Scientist: The target is a DUF309 domain-containing protein from Sulfurospirillum: MKKNIEEFSTLLVKDEFVEAHEVLEDLWREWKNTPIKRDESFILKGLINGATALALDKLKREEASKQVWATFLKYEPLIETITSQYTPLYKKAQKLLHVKVANTKIKS

The starting nanobody, numbered sequentially, is: EVQLVESGGGLVQAGGSLRLSCAASGSISGFIIIGWYRQAPGKQRVVVASIRSNGSTKYSNSVKGRFTISRDNAKNTVYLQMNSLKPEDTAVYYCWLFDSREGVYWGQGTQVTVSS

Predicted complex (target, then binder):
């Protein structure tokens, strides 16, 4: 669990956005079906969508990218409002997504 | 599907007060977390305050002691009482609701402008 979230940020640094999406997807599928983790799974859903938006931008799919980025923004509040041992890792991933998006058409 | 409409924003002098309201089109009693976010020009959205279904509240450090979140389930309305306002509180304020089955709902936002 911690390893997947750390790897997500490592992959974001490398601009490997499809791989970043994939590394969290299995964890998200597990957590959305685990009652005590279900609320926190929406944080993973947001982060996955953030990485997907960056991947779509690299593929020049600007409108799809913006729509998916909006989904990340929709769930982003939960990083601050859901209590988790992984909060520092979520905040690191959040910051990286915003750094990367600044260089894209998503922010234009 | 729940629709959210914020109101109560406006222009106010530093030191003043405003009360924001967020009216929901449906019941808010089932939502796990209800909150307020704000976005200042050129900045990221940040949490201001949240209230959980058990009544517990959380505030960002920048607003602690000045802002109070509350909810009225009978009126399906969430409030943010903002006292001792500062120019750095100038932002668009959004209400939002979270339910683990339906996800997050956002309002369209209300502008708050605090002049010096």
């Amino acid at each position: 669990m911690k390893k997947n979230i750390e790897e997500f940020s490592t992959l974001l640094v490398k601009d490997e956005f499809v791989e970043a999406h994939e590394v969290l997807e299995d964890l998200w599928r597990e957590w959305k079906n685990t009652p005590i983790k279900r609320d926190e799974s929406f944080i993973l859903k947001g982060l996955i969508n953030g990485a997907t938006a960056l991947a779509l931008d690299k593929l020049k799919r600007e409108e799809a990218s913006k729509q998916v980025w909006a989904t990340f923004l929709k769930y982003e509040p939960l990083i601050e409002t859901i209590t988790s041992q992984y909060t520092p890792l979520y905040k690191k991933a959040q910051k990286l997504l915003h750094v990367k998006v600044a260089n894209t058409k998503i922010k234009s | 599907e729940v629709q959210l409409v914020e109101s109560g924003g406006g222009l106010v002098q530093a030191g003043g007060s405003l009360r924001l309201s967020c009216a929901a089109s449906g019941s808010i009693s089932g939502f796990i977390i209800i909150g307020w976010y704000r976005q200042a020009p050129g900045k990221q959205r940040v949490v201001v305050a949240s209230i959980r279904s058990n009544g517990s509240t959380k505030y960002s450090n920048s607003v602690k002691g000045r802002f109070t979140i509350s909810r009225d389930n009978a009126k399906n309305t969430v409030y943010l009482q903002m006292n001792s306002l500062k120019p750095e509180d100038t932002a668009v304020y959004y209400c939002w609701l979270f339910d683990s089955r339906e996800g997050v709902y956002w309002g369209q936002g209300t502008q708050v402008t605090v002049s010096s």

All structures and binding outcomes here are computed, not measured.

The first candidate combines I32F in CDR1, S50E in CDR2 and F98P in CDR3. What do the original residues touch?

Colleague: That is unknown, because the starting nanobody has no reliable placement on the target. The candidate ranks lower and is also unplaced, so contacts offer no explanation.

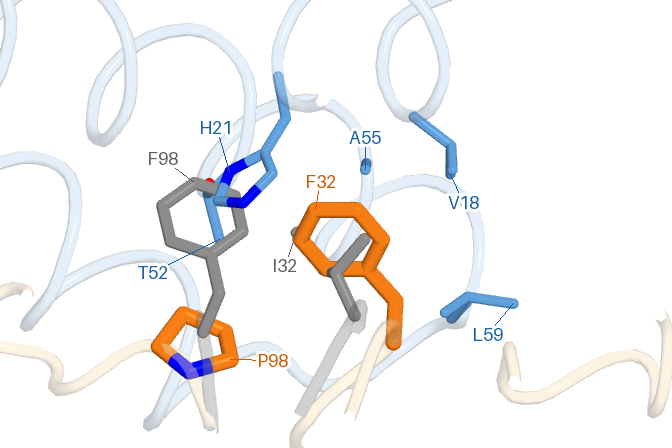
F98P and I32F near target V18, H21 and L59, with the old binder laid onto the new pose, old side chains gray, new ones orange and target residues blue. Only one of the repeated predictions is pictured each time, with dashes for its possible hydrogen bonds; the discussion ignores those that don't recur across predictions.

Scientist: What about I33L in CDR1 with G103D in CDR3?

Colleague: Neither original residue has a known partner. Predicted binding is weaker, again without a dependable pose, and the starting design remains the parent sequence.

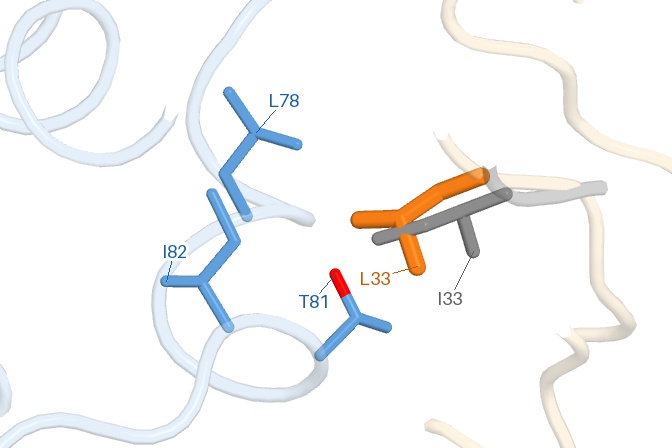
I33L beside target L78, T81 and I82.

Scientist: And F98Y with G103A, adding a hydroxyl and a methyl to CDR3?

Colleague: Starting from the same undefined contacts, this pair ranks lower. Its placement stays uncertain, so I cannot separate the two effects.

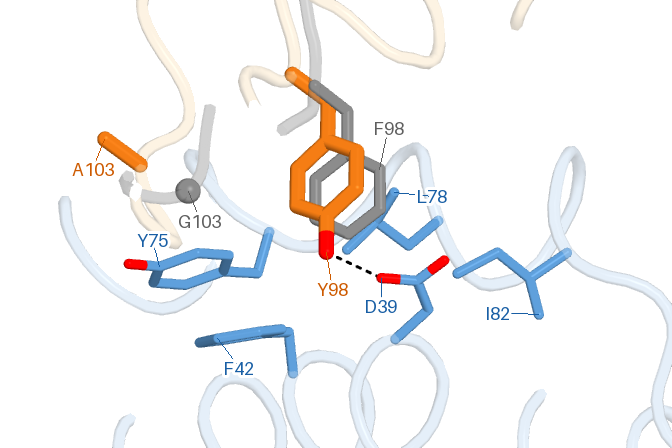
F98Y and G103A with target D39, F42, Y75 and L78.

Scientist: Suppose F98Y comes with D99S instead.

Colleague: F98 and D99 have no established contacts either. This candidate is predicted to bind better and becomes the parent sequence. A defined pose appears: binder Y98 hydrogen-bonds to target D39 and lies against D39, F42, L78 and I82, while S99 grazes F42. The ring plausibly suits that largely hydrophobic patch, and removing a negative charge near D39 may help, though this pair cannot apportion the credit.

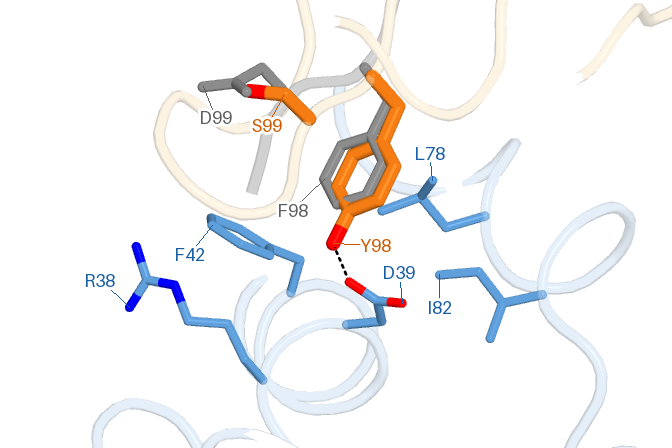
F98Y and D99S with target R38, D39, F42, L78 and I82.

Scientist: What does R52L do in CDR2?

Colleague: Binder R52 hydrogen-bonds to the backbone of target T81. With leucine, the candidate ranks lower and its placement becomes unreliable. Leucine's side chain cannot donate that bond, which probably helps anchor the loop.

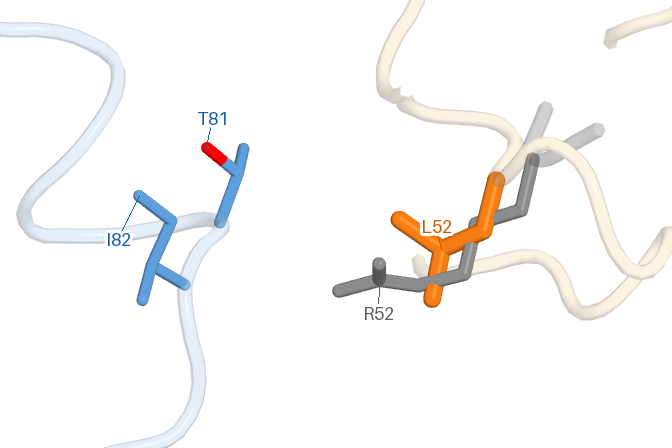
R52L beside target T81 and I82.

Scientist: How about I34V in CDR1, together with Y98F and V104A in CDR3?

Colleague: I34 has no lasting contact, Y98 holds the patch around target D39 and F42, and V104 rests on target K74, Y75 and L78. Predicted binding is about the same, so the parent sequence stays. V34 remains out of contact. F98 loses the D39 hydrogen bond and trades I82 for Y75, while A104 gives up L78. Binder W96 gains a bond to the K74 backbone, so gains and losses may cancel.

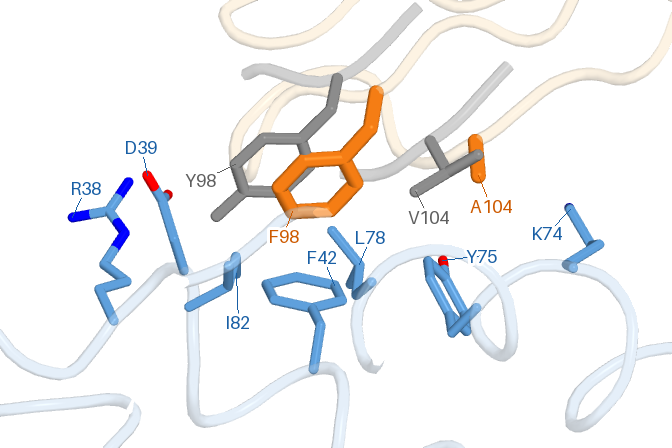
Y98F and V104A with target D39, F42, K74, Y75 and L78.

Scientist: And Y98F alone, removing the hydroxyl that bonds to target D39?

Colleague: It ranks lower. The ring keeps its neighbors, but the hydrogen bond goes, a likely cost in this setting even though binder S100 picks up a bond to D39. This candidate differs from the start only by D99S, so that substitution is enough to give a defined pose.

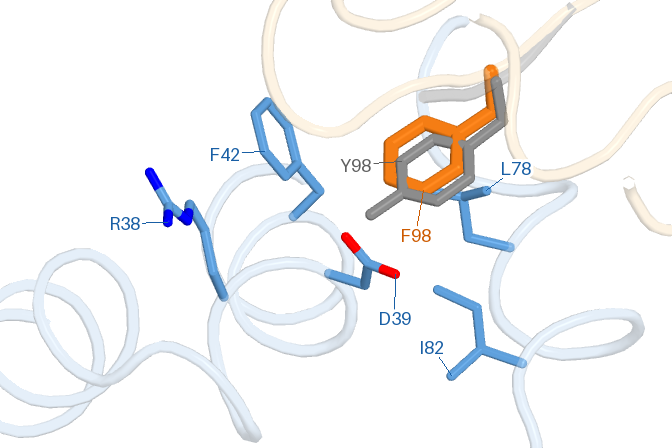
Y98F with target D39, F42, L78 and I82.

Scientist: What happens when R52L is paired with G103D?

Colleague: R52 bonds to the target's T81 backbone, and G103 just brushes target F42 and Y75. Predicted binding is far weaker, with no settled pose. R52L already hurts alone, and the aspartate does not rescue it.

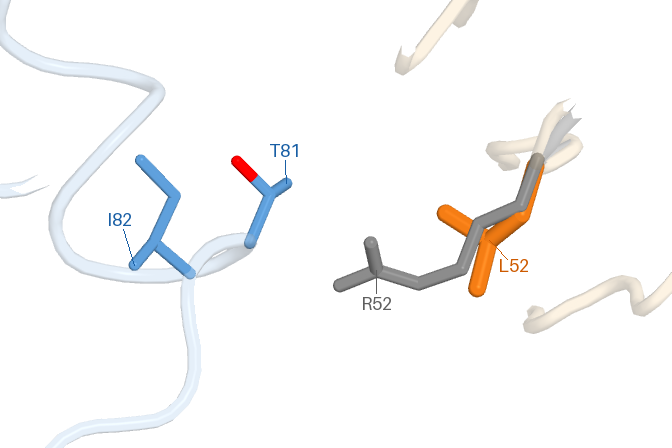
R52L near target T81 and I82, with the variant laid onto the earlier design's pose.

Scientist: Take Y98S, R101T and G103T, all in CDR3.

Colleague: Y98 covers the target's F42 and L78 patch, the backbone of R101 bonds to target R38, and G103 makes only glancing contact. The candidate ranks far lower and cannot be placed reliably. Serine is probably too small to replace the ring, but either threonine could contribute.

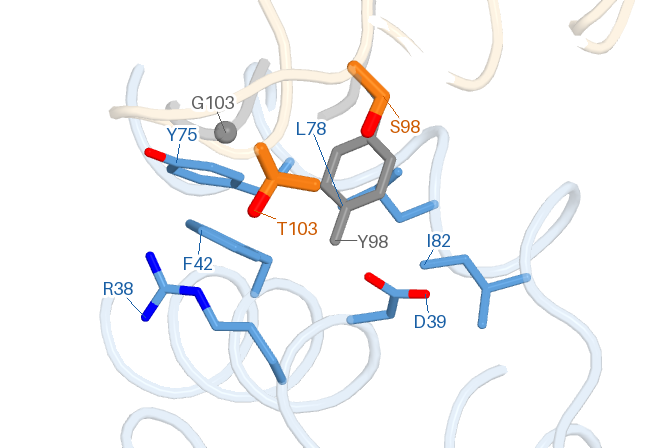
Y98S and G103T near target D39, F42, Y75 and L78, with the variant laid onto the earlier design's pose.

Scientist: What about I32N, G103D and V104A together?

Colleague: I32 skims target D39, G103 skims F42 and Y75, and V104 sits against K74, Y75 and L78. Predicted binding is stronger, and all three substitutions enter the parent sequence. Binder D103 forms a salt bridge with target K74 and a hydrogen bond to Y75. A104 still touches both, while N32 has no steady partner.

The framework contacts shift too. Binder R45 pairs with target E76 and bonds to the L73 backbone, and the backbone of V47 bonds to E80, although W96 and W106 lose some contacts. An acid beside K74 is an attractive explanation, and the smaller alanine may let the surfaces settle differently, but neither is isolated here.

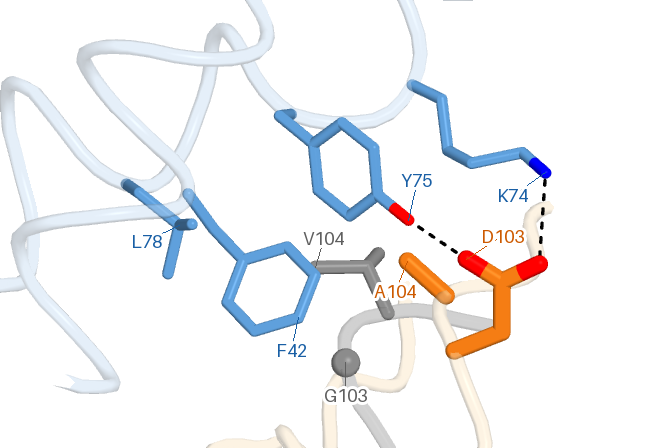
V104A and G103D with target F42, K74, Y75 and L78.

Scientist: How does K58D in CDR2 fare with Y98V?

Colleague: K58 lightly touches target E80, T81 and T83, while Y98 bonds to D39 and leans on F42 and L78. The pair is predicted to bind much worse, and the pose becomes uncertain. Aspartate could repel E80, and valine lacks the ring's reach. Either might be responsible.

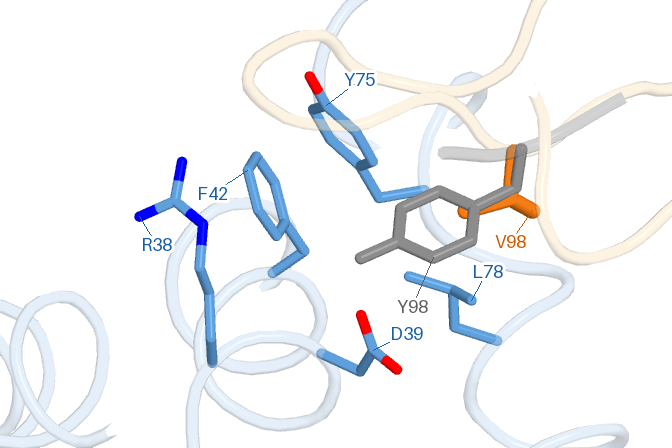
Y98V near target D39, F42, Y75 and L78, with the variant laid onto the earlier design's pose.

Scientist: And Y98V with S50M and S100D?

Colleague: Besides the Y98 contacts, S50 rests on target T81, and S100 on R38 and F42. This one ranks far lower, without a trustworthy placement. Losing the ring is again a suspect, but methionine may crowd T81, and D100 would bring negative charge near target D39.

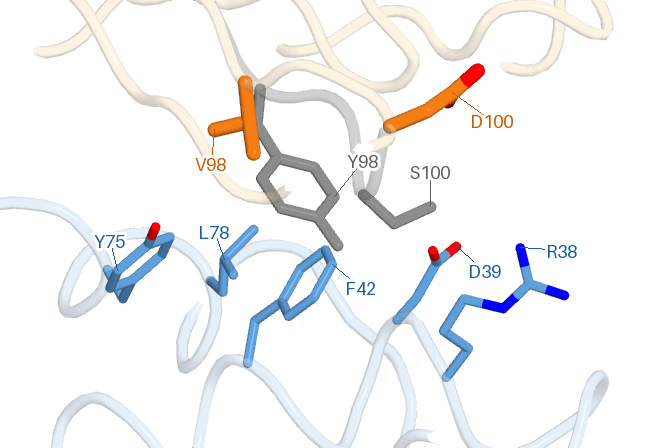
Y98V and S100D with target R38, D39, F42 and L78.

Scientist: What if A104L enlarges the side chain that touches target K74 and Y75?

Colleague: Predicted binding is weaker. Leucine reaches target L78 as well, and binder W96 regains T81. However, binder I33 loses T81 and I82, and R45 loses its bond to the L73 backbone. The extra bulk seems to buy local contact while unsettling other parts of the interface.

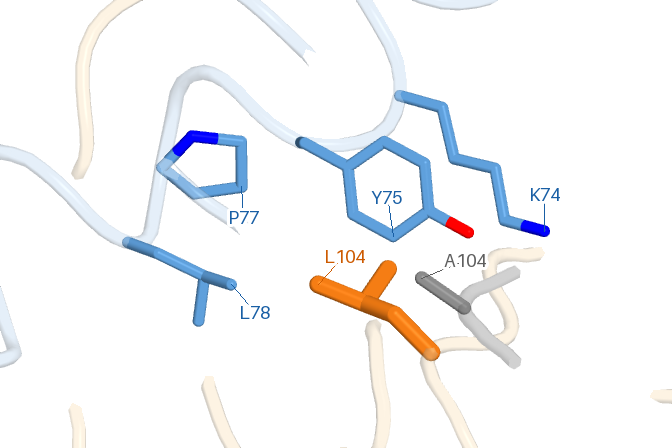
A104L with target K74, Y75, P77 and L78.

Scientist: What does S100Q change?

Colleague: S100 lies against target R38 and F42. The ranking is essentially unchanged, so serine stays. Glutamine hydrogen-bonds to R38 and D39 but gives up F42. A longer polar side chain appears to be tolerated, with no net benefit from those bonds.

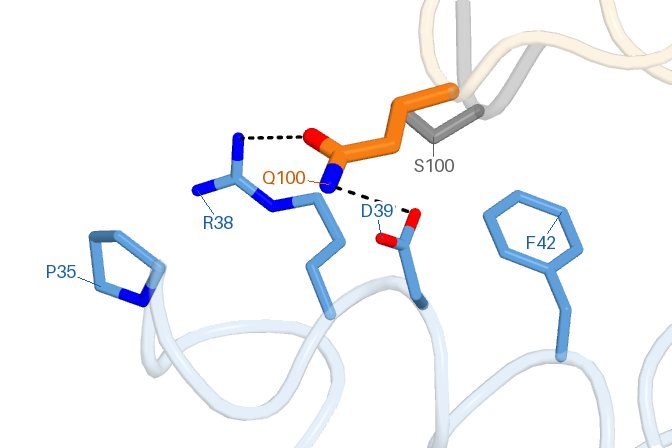
S100Q with target P35, R38, D39 and F42.

Scientist: How does Y98F do in the current parent sequence?

Colleague: Y98 still bonds to target D39 and contacts F42 and L78. This time the candidate ranks higher, and F98 is carried forward. The ring loses its hydrogen bond but adds target Y75, while binder S100 bonds to D39.

That serine bond also appears when Y98F ranks lower, so it cannot explain the reversal alone. The Y75 contact is a difference, suggesting that the changes at 32, 103 and 104 create a setting that suits the plain ring.

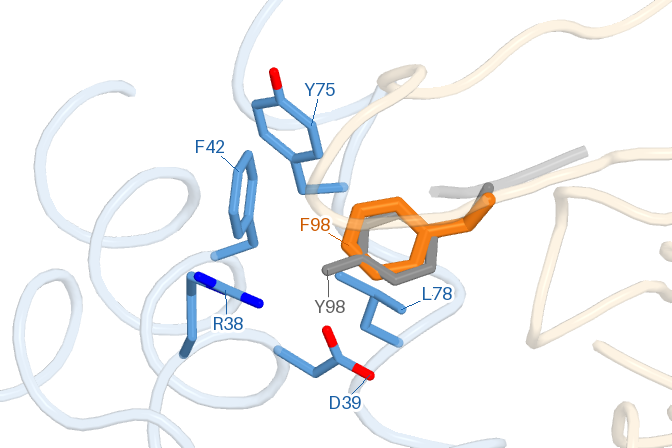
Y98F with target R38, D39, F42, Y75 and L78.

Scientist: And S100I?

Colleague: S100 now bonds to target D39 as well as touching R38 and F42. Isoleucine ranks far lower and leaves the pose unresolved. A branched hydrophobic side chain cannot make that bond and probably fits poorly beside two charged residues.

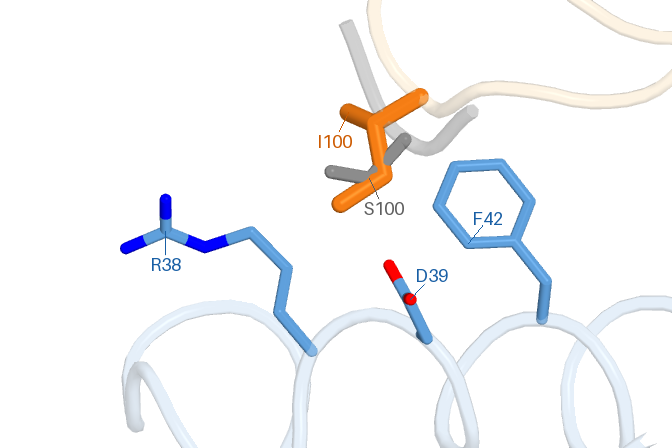
S100I with target R38, D39 and F42.

Scientist: What about N32Q, F98W and D103G together?

Colleague: In this parent sequence, N32 hydrogen-bonds to target D39, F98 contacts D39, F42, Y75 and L78, and D103 engages K74 and Y75. The candidate is predicted to bind much worse. Q32 and W98 keep the same partners, but G103 loses the salt bridge and hydrogen bond, merely brushing Y75. Binder R45 also loses L73, and I33 loses I82. The missing aspartate is the clearest suspect, though tryptophan's bulk may matter too.

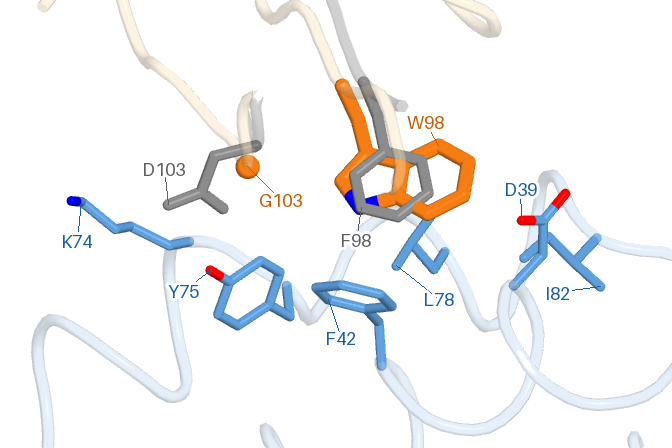
F98W and D103G with target D39, F42, K74, Y75 and L78.

Scientist: Which design comes out best overall?

Colleague: The one carrying I32N, D99S, G103D and V104A, with position 98 back at its original phenylalanine. It ranks far higher than the start, and its predicted interface is moderately confident.

Its sequence is: EVQLVESGGGLVQAGGSLRLSCAASGSISGFNIIGWYRQAPGKQRVVVASIRSNGSTKYSNSVKGRFTISRDNAKNTVYLQMNSLKPEDTAVYYCWLFSSREDAYWGQGTQVTVSS

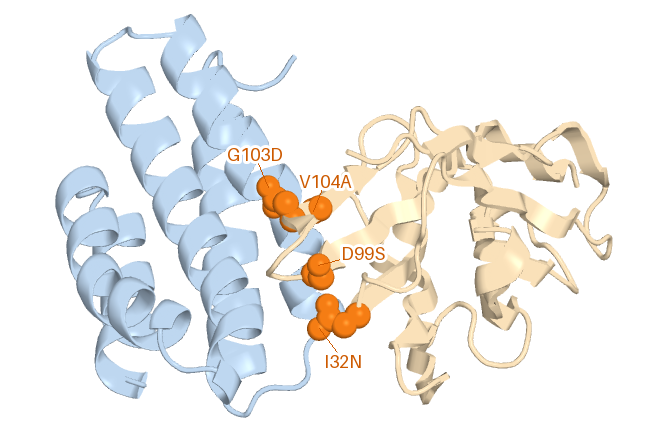
The whole final complex, with the target pale blue, the binder pale orange and side chains that differ from the start as orange spheres.

Scientist: So what does this target want from a binder?

Colleague: The predictions favor an aromatic ring at binder 98, against target F42, Y75 and L78, with the choice of phenylalanine or tyrosine depending on its neighbors. They favor serine over aspartate at 99 and a polar residue at 100, beside target R38 and D39. Aspartate at 103 complements target K74 and Y75, and alanine at 104 does better than leucine.

Outside CDR3, they favor keeping R52 for its bond to the target's T81 backbone. In the modelled complex, binder N32 also bonds to D39, I33 covers T81 and I82, and R45, V47, W96 and W106 line the target helix from L73 to T81, though those roles are not tested singly.

They argue against leucine at 52 or 104 and isoleucine at 100. Small residues at 98 and a return to glycine at 103 also look unfavorable, although that evidence comes from combined substitutions.